# Mutating a minibinder against a Microvirga Macro domain-containing protein

The target was a Macro domain-containing protein from Microvirga.

Target sequence: MIREIRGNALQTEAMVIGHGTNCIGAMGKGFAEAIAETWPHVKREFKCLHSSVPTIRGTRPNTSVAPSLLGTVQFVGVTEVGLRRRLRPNLAAIANLFIQLEVGTDRRRVEYDAVRSSLTSSRDQMLAGIILDSRRPDEVIHPTSLALPRIGAGLSGGDWPTIRAIIDEVFRASPIDVTIYVQ

Starting binder: MVIRVLDDGIEIARNGEDAVAAVFFRPQGSDRPAPLIGVVEADDPAELPALAQALARHYVRRWREARR

A model of the two together, with the target as the first chain:
């Protein structure tokens, strides 16, 4: 089932929160900034992944682009304790969706094929089972719910109706519940 | 940079001597970007290939089971 509700995706009963990211290792604006402030280790793992794959020179000074990440997803496990667990009782992971190469507001940066591919991979991995810690491969989760903001819209310049149609296509026949949070 | 394609379409990418490696899975015949299926980390970088293979075998087995 796919639904839209008014609210903050950081206050969700979903098992996974997904958000759009880039291939230059930047996690400092918009919803991504809120993710990084809430879970600093998610930002650390995101930057670690960027430094762990081949890169090419970016268009801006002192930037490097990791093209192999485009259209993929990185799941980073999170553990909520105490009062945070009451706010997000089922949350197990953040999904960093690599939907654009570089950042900028001068033109559309989101790539629709990358949105489709990263969401398809997210669906397939959620169904197959996610291993959040490679040193504990027997510890597997099968998340059945995904929370998304309006990924790819806004700063990245994407057409929301186009992105919404991609979300519908990927998850229509899936048992995964998708909740889209709109401001 | 080390990229290795395993029998099941597994690709391993690594920058130099990093203790971290990204693991990708490209099914035969796919022209989609290879999905990232995990990241492995070890105290000794020499352990990374074995950890990547173990992760890949778990993923492929579970992926086949989910599609049955």
């Amino acid at each position: 089932m796919i639904r839209e509700i008014r609210g903050n995706a950081l206050q969700t009963e979903a098992m996974v929160i997904g958000h759009g990211t880039n291939c230059i290792g930047a996690m400092g604006k918009g919803f991504a900034e809120a993710i990084a402030e809430t879970w600093p280790h998610v930002k650390r793992e995101f930057k670690c992944l960027h430094s762990s794959v081949p890169t090419i020179r970016g268009t801006r000074p002192n930037t490097s682009v990791a093209p192999s990440l485009l259209g993929t997803v990185q799941f980073v496990g999170v553990t909520e304790v105490g009062l945070r667990r009451r706010l997000r009782p089922n949350l197990a992971a953040i999904a960093n969706l690599f939907i654009q190469l570089e950042v900028g507001t001068d033109r559309r940066r989101v790539e629709y094929d990358a949105v489709r591919s990263s969401l398809t991979s997210s669906r397939d991995q959620m169904l197959a089972g996610i291993i959040l810690d490679s040193r504990r491969p027997d510890e597997v989760i099968h998340p059945t719910s995904l929370a998304l903001p309006r990924i790819g819209a806004g700063l990245s310049g994407g057409d929301w109706p186009t992105i919404r149609a991609i979300i519908d296509e990927v998850f229509r026949a899936s048992p995964i519940d998708v909740t889209i949070y709109v401001q | 940079m080390v990229i290795r394609v395993l029998d099941d379409g597994i690709e391993i990418a690594r920058n130099g001597e990093d203790a971290v490696a990204a693991v990708f899975f490209r099914p035969q015949g796919s022209d989609r970007p290879a999905p990232l299926i995990g990241v492995v980390e070890a105290d000794d970088p020499a352990e990374l290939p074995a950890l990547a293979q173990a992760l890949a075998r778990h993923y492929v087995r579970r992926w086949r089971e989910a599609r049955r």

All structures and binding effects described here were predicted by computation, not measured in a laboratory.

## 1. V39F

Binder V39, on the fourth strand, only grazed target L49 and S134. Carrying V39F, the binder was predicted to attach less firmly, and the starting sequence remained the working design. No reliable binding position emerged, perhaps because the rigid aromatic ring was too bulky there.

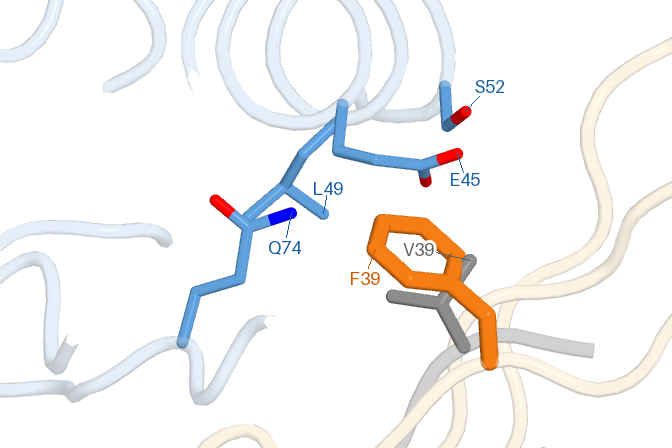
V39F near target E45, L49, S52 and Q74, with the old side chain gray, the new one orange and target residues blue. Here and below, any dashes link polar atoms that lie close in one sampled model; the text goes by what most predictions agree on, which may be fewer bonds.

## 2. P35L

Binder P35, on the same strand, lightly brushed target T72 and S121. With P35L, the modelled association improved, and this candidate became the working design. L35 rested against target S121, and binder V39 gained a backbone hydrogen bond to target S134. Removing proline may have let the strand settle more regularly.

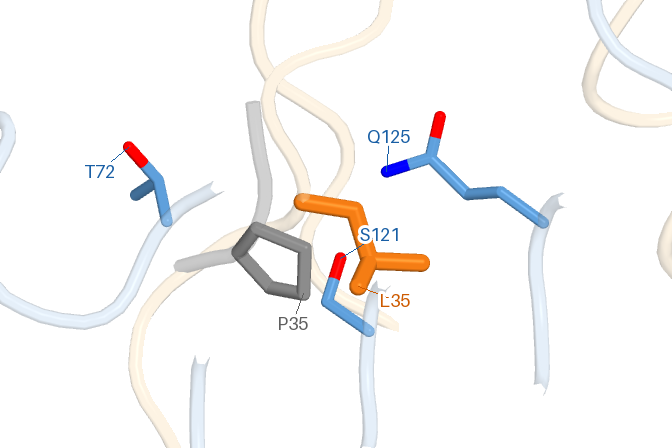
P35L near target T72, S121 and Q125.

## 3. H58R

Helical binder residue H58 lay against target P137 and D138. The H58R candidate was a far weaker predicted hit than the working design and was discarded. It could not be placed reliably. Although arginine might pair with aspartate, histidine's compact ring probably fitted this site better.

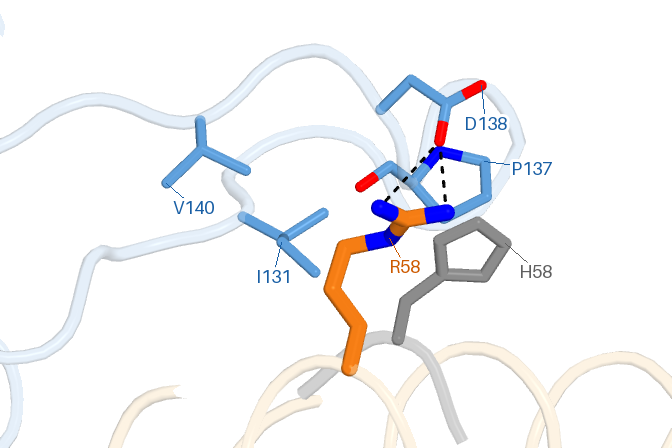
H58R near target I131, P137, D138 and V140.

## 4. P33L and H58N

Binder loop residue P33 touched target S117, while H58 met target P137 and D138. For the P33L/H58N variant, the interface was computed to bind worse, so neither mutation was kept. The complex was poorly defined. Losing either ring could have been responsible.

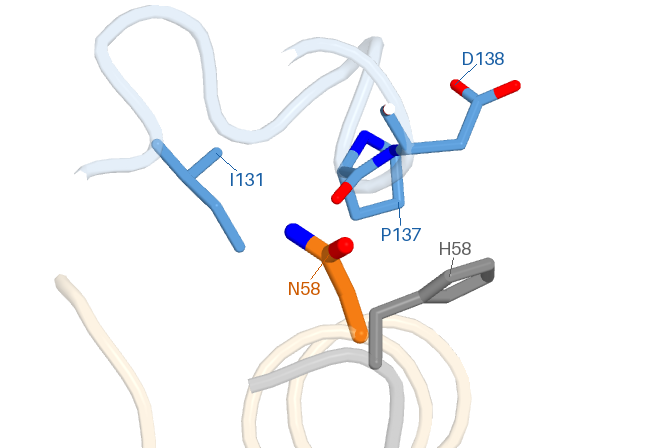
H58N, laid onto the earlier design's pose, near target I131, P137 and D138.

## 5. L36S

Binder L36, on the fourth strand, contacted target L49 and Q74, and its backbone hydrogen-bonded to target Q125. Carrying L36S, the binder was expected to attach far less firmly, and the mutation was dropped. No dependable arrangement was found. Small, polar serine presumably could not replace leucine's hydrophobic contact.

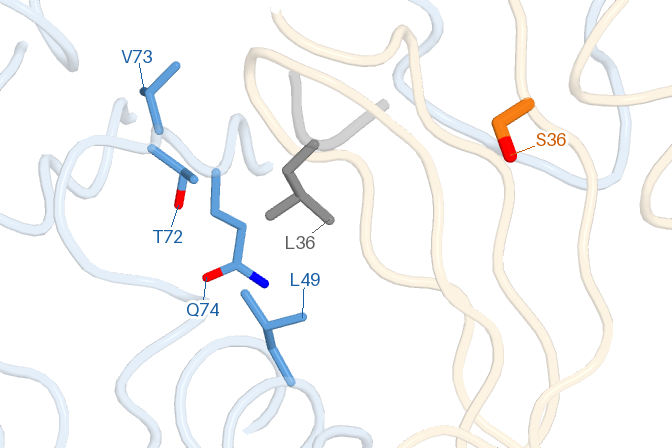
L36S, laid onto the earlier design's pose, near target L49, T72, V73 and Q74.

## 6. R62H

Binder R62, on the helix, leaned on target V140. With R62H, the predicted association improved, giving a new working design. H62 still met V140. Elsewhere, binder R14 gained a backbone hydrogen bond with target S52, binder N15 reached S52 and binder R32 reached target T120, while binder Y59 left target Q125. The shorter side chain may have allowed better seating overall.

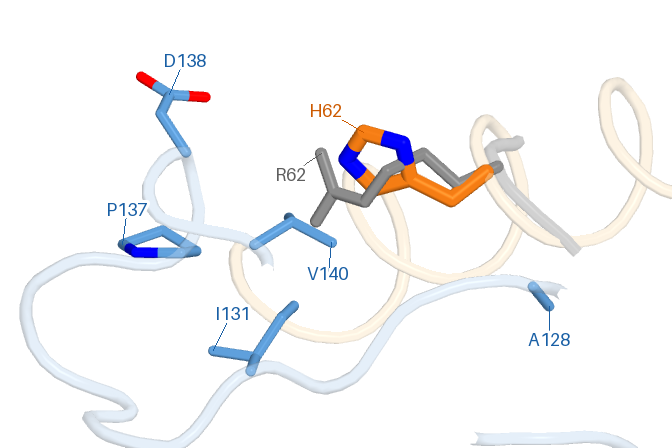
R62H near target A128, I131, P137, D138 and V140.

## 7. L36P and H58R

Binder L36 retained its contacts with target L49, Q74 and Q125, and binder H58 touched target P137 and hydrogen-bonded to D138. The L36P/H58R candidate was modelled as a far weaker hit and was set aside. Its placement was uncertain. Proline can disrupt strands, but H58R had already fared badly alone, so the proline's share was unknown.

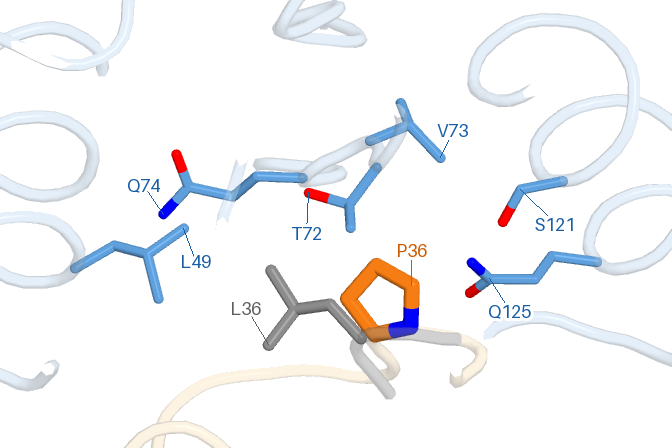
L36P near target L49, T72, V73, Q74, S121 and Q125.

## 8. A13L and F24E

Binder A13 and F24, on the second and third strands, both touched target V53. For the A13L/F24E variant, predicted binding was far worse, and the pair was rejected. No credible complex formed. A charge against hydrophobic V53 was a plausible cause, although neither mutation was tested alone.

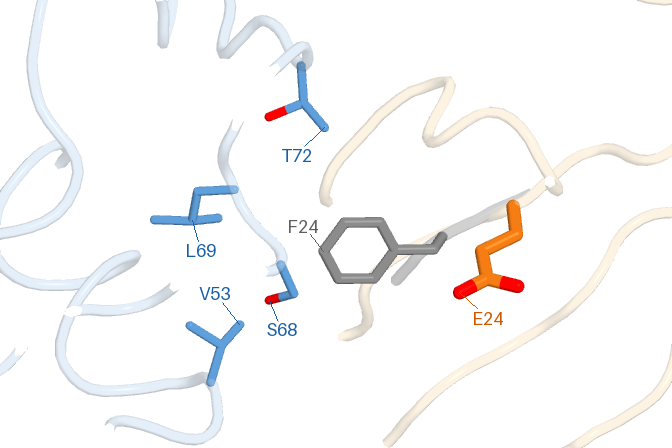
F24E near target V53, S68, L69 and T72.

## 9. N15R and A34N

Binder loop residue N15 lay against target S51 and S52, hydrogen-bonding to both backbones, while binder strand residue A34 skimmed target T72. Carrying N15R and A34N, the binder was predicted to attach far less firmly, and neither was retained. Its position was unresolved. Arginine may have disturbed the short-range hydrogen bonds, or asparagine the strand.

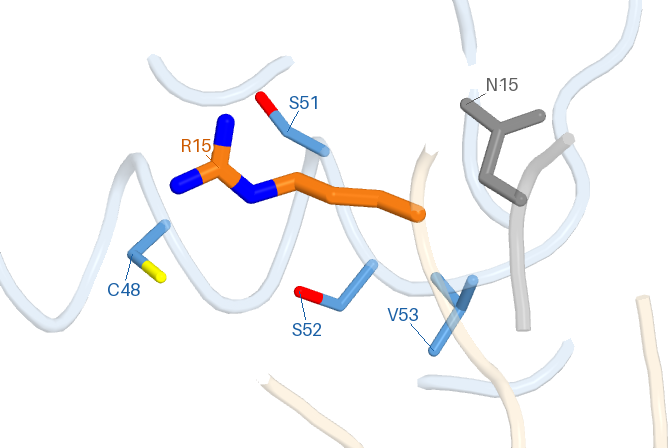
N15R near target C48, S51, S52 and V53.

## 10. P33A

Binder P33 now touched target G71 and S117. With P33A, the computed association deteriorated sharply, so proline stayed. No trustworthy pose was obtained. Proline probably held the loop in shape, consistent with the decline of the earlier candidate containing P33L.

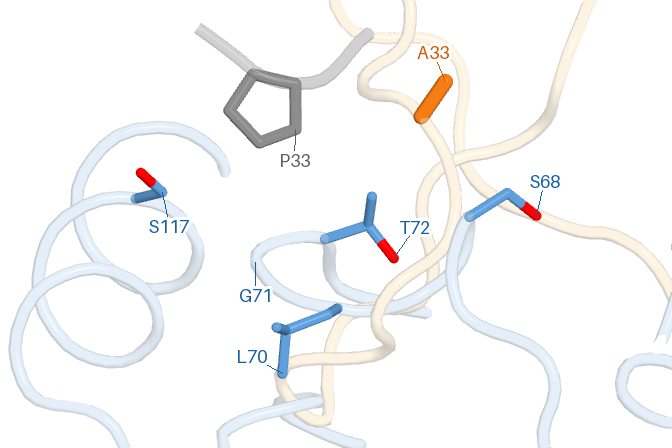
P33A, laid onto the earlier design's pose, near target S68, L70, G71, T72 and S117.

## 11. R32L

Binder loop residue R32 touched target T120, hydrogen-bonded to S121 and formed a salt bridge with D124. The R32L candidate was a far weaker predicted hit and was abandoned. L32 only grazed target S117. Binder V40 and Y59 regained contacts, but A13 left target V53, and the backbone bonds to target S52 from R14 and to S134 from V39 disappeared. A purely hydrophobic side chain seemed ill-suited to this polar patch.

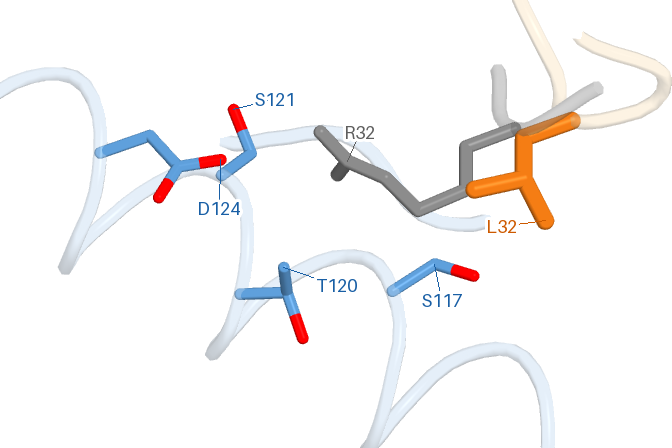
R32L near target S117, T120, S121 and D124.

## 12. L55E

Binder L55, on the helix, sat against target I131 and S134. For the L55E variant, the interface was modelled to bind far worse, and leucine was retained. The binder found no well-defined position, probably because a charged carboxylate could not replace hydrophobic contact with I131.

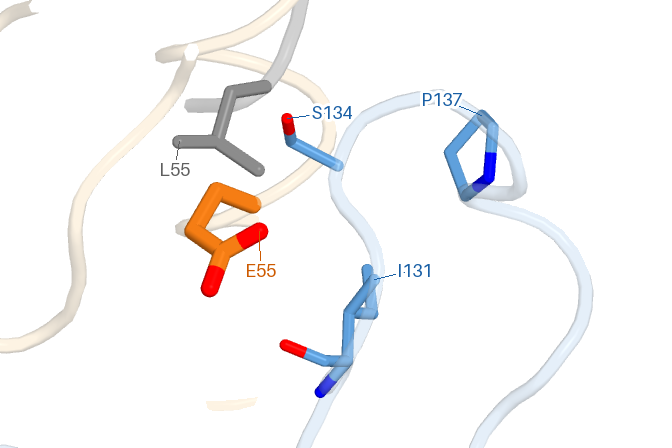
L55E near target I131, S134 and P137.

## 13. R32H and A54R

Binder R32 still engaged target T120, S121 and D124, whereas helical binder residue A54 had no persistent partner. Carrying R32H and A54R, the binder was expected to attach more firmly, and both entered the working design. H32 kept only the T120 contact, and R54 reached target P137. Binder H58 exchanged its hydrogen bond to target D138 for simple contact.

The D124 salt bridge was therefore dispensable in this pairing. Histidine, unlike leucine, may have preserved enough polarity while arginine extended the interface, but their contributions were not separated.

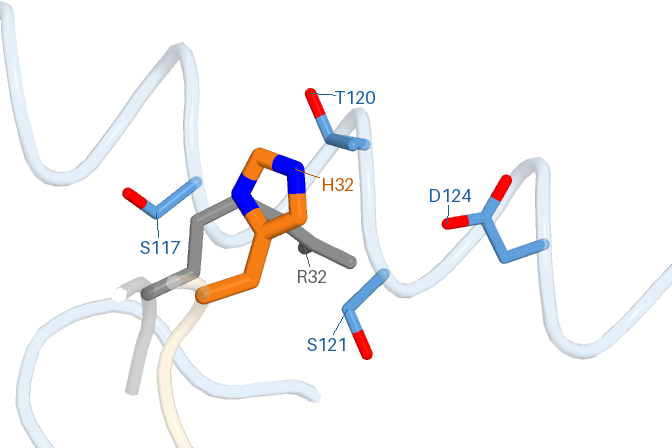
R32H near target S117, T120, S121 and D124.

## 14. L55A

Binder L55 again lay against target I131 and S134. With L55A, the predicted association deteriorated greatly, and the mutation was discarded. A55 scarcely reached I131. Binder V39, H58 and H62 found new contacts, but R14, V20 and H58 lost theirs with target S52, C48 and P137, respectively. Together with L55E, this suggested that position 55 needed both bulk and hydrophobicity.

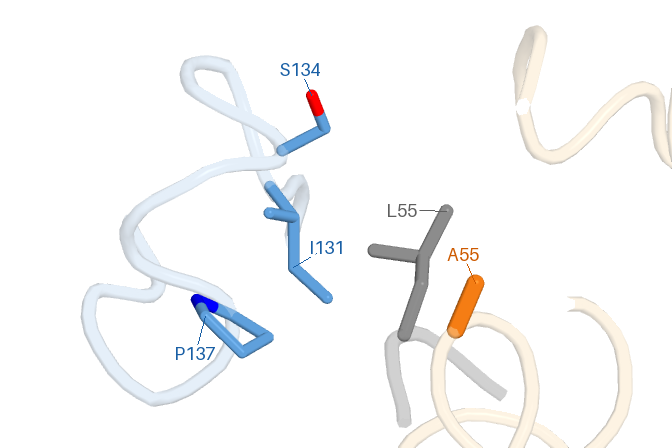
L55A near target I131, S134 and P137.

## 15. A13L and V39L

Binder A13 touched target V53, and the backbone of binder V39 hydrogen-bonded to target S134. The A13L/V39L candidate was computed to be a stronger hit and became the working design. The binder shifted, with L13 covering target V53 and P54, and L39 meeting target E45, C48 and L49. Binder A22 reached target S52, and F24 reached target S68 and L69, while binder R14, P33 and L35 lost contacts.

Both leucines plausibly added hydrophobic contact, though neither could be credited alone. Leucine's flexibility may have suited position 39 where phenylalanine had not, and the tolerance of L13 pointed toward F24E as the earlier liability.

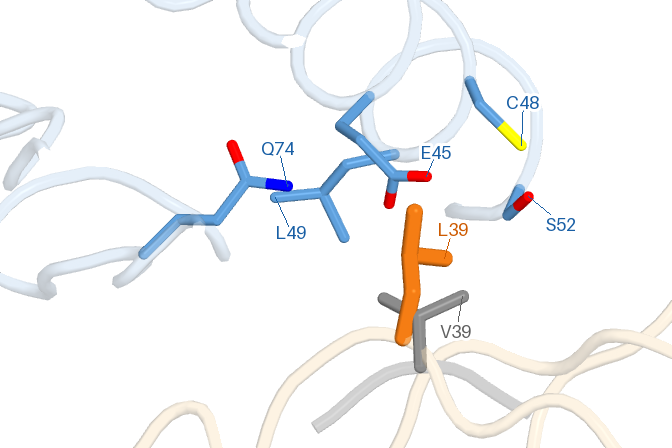
V39L near target E45, C48, L49, S52 and Q74.

## 16. N15P and V20P

Binder loop residue N15 and strand residue V20 now only brushed target S51 and C48, respectively. For the N15P/V20P variant, predicted binding was far worse, and both mutations were rejected. No reliable complex emerged. Such slight contacts did not explain the decline, but either proline might have distorted the binder's fold.

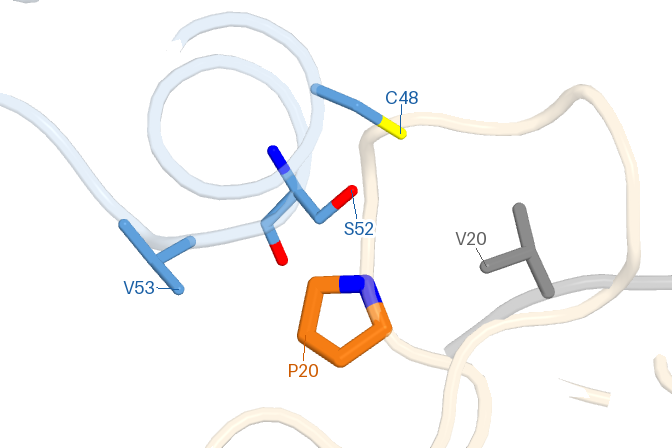
V20P, laid onto the earlier design's pose, near target C48, S52 and V53.

## What the predictions favored

The best design combined A13L, R32H, P35L, V39L, A54R and R62H. It was predicted to bind far better than the start, with a confidently modelled interface.

Final binder: MVIRVLDDGIEILRNGEDAVAAVFFRPQGSDHPALLIGLVEADDPAELPALAQRLARHYVRHWREARR

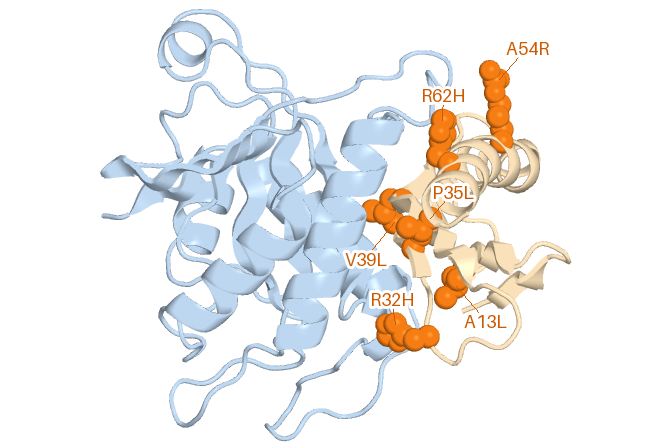
The final complex, with the target pale blue, the binder pale orange and side chains differing from the start as orange spheres.

The predictions favored substantial hydrophobic side chains at three sites. Binder L13 and F24 covered target V53, binder L36 and L39 met target L49, and binder L55 lay against target I131. Leucine was also preferred to proline at binder position 35, although it made no notable final contact.

Polar contacts surrounded these sites. In the final model, binder H32 hydrogen-bonded to the backbone of target S68 and L70, and binder H58 and Y59 to that of target G129 and I131, respectively. Binder H62 rested on target A128. Salt bridges joined binder R54 to target D138, and binder E41 and D43 to target R135, though the two acidic binder residues were never varied.

The predictions favored keeping binder P33 and H58, and argued against shrinking L36 or L55, charging position 55, or placing leucine at 32 or phenylalanine at 39. Less certainly, because they were tested only in pairs, they disfavored a charge at 24, replacing N15 and putting prolines into the binder's strands.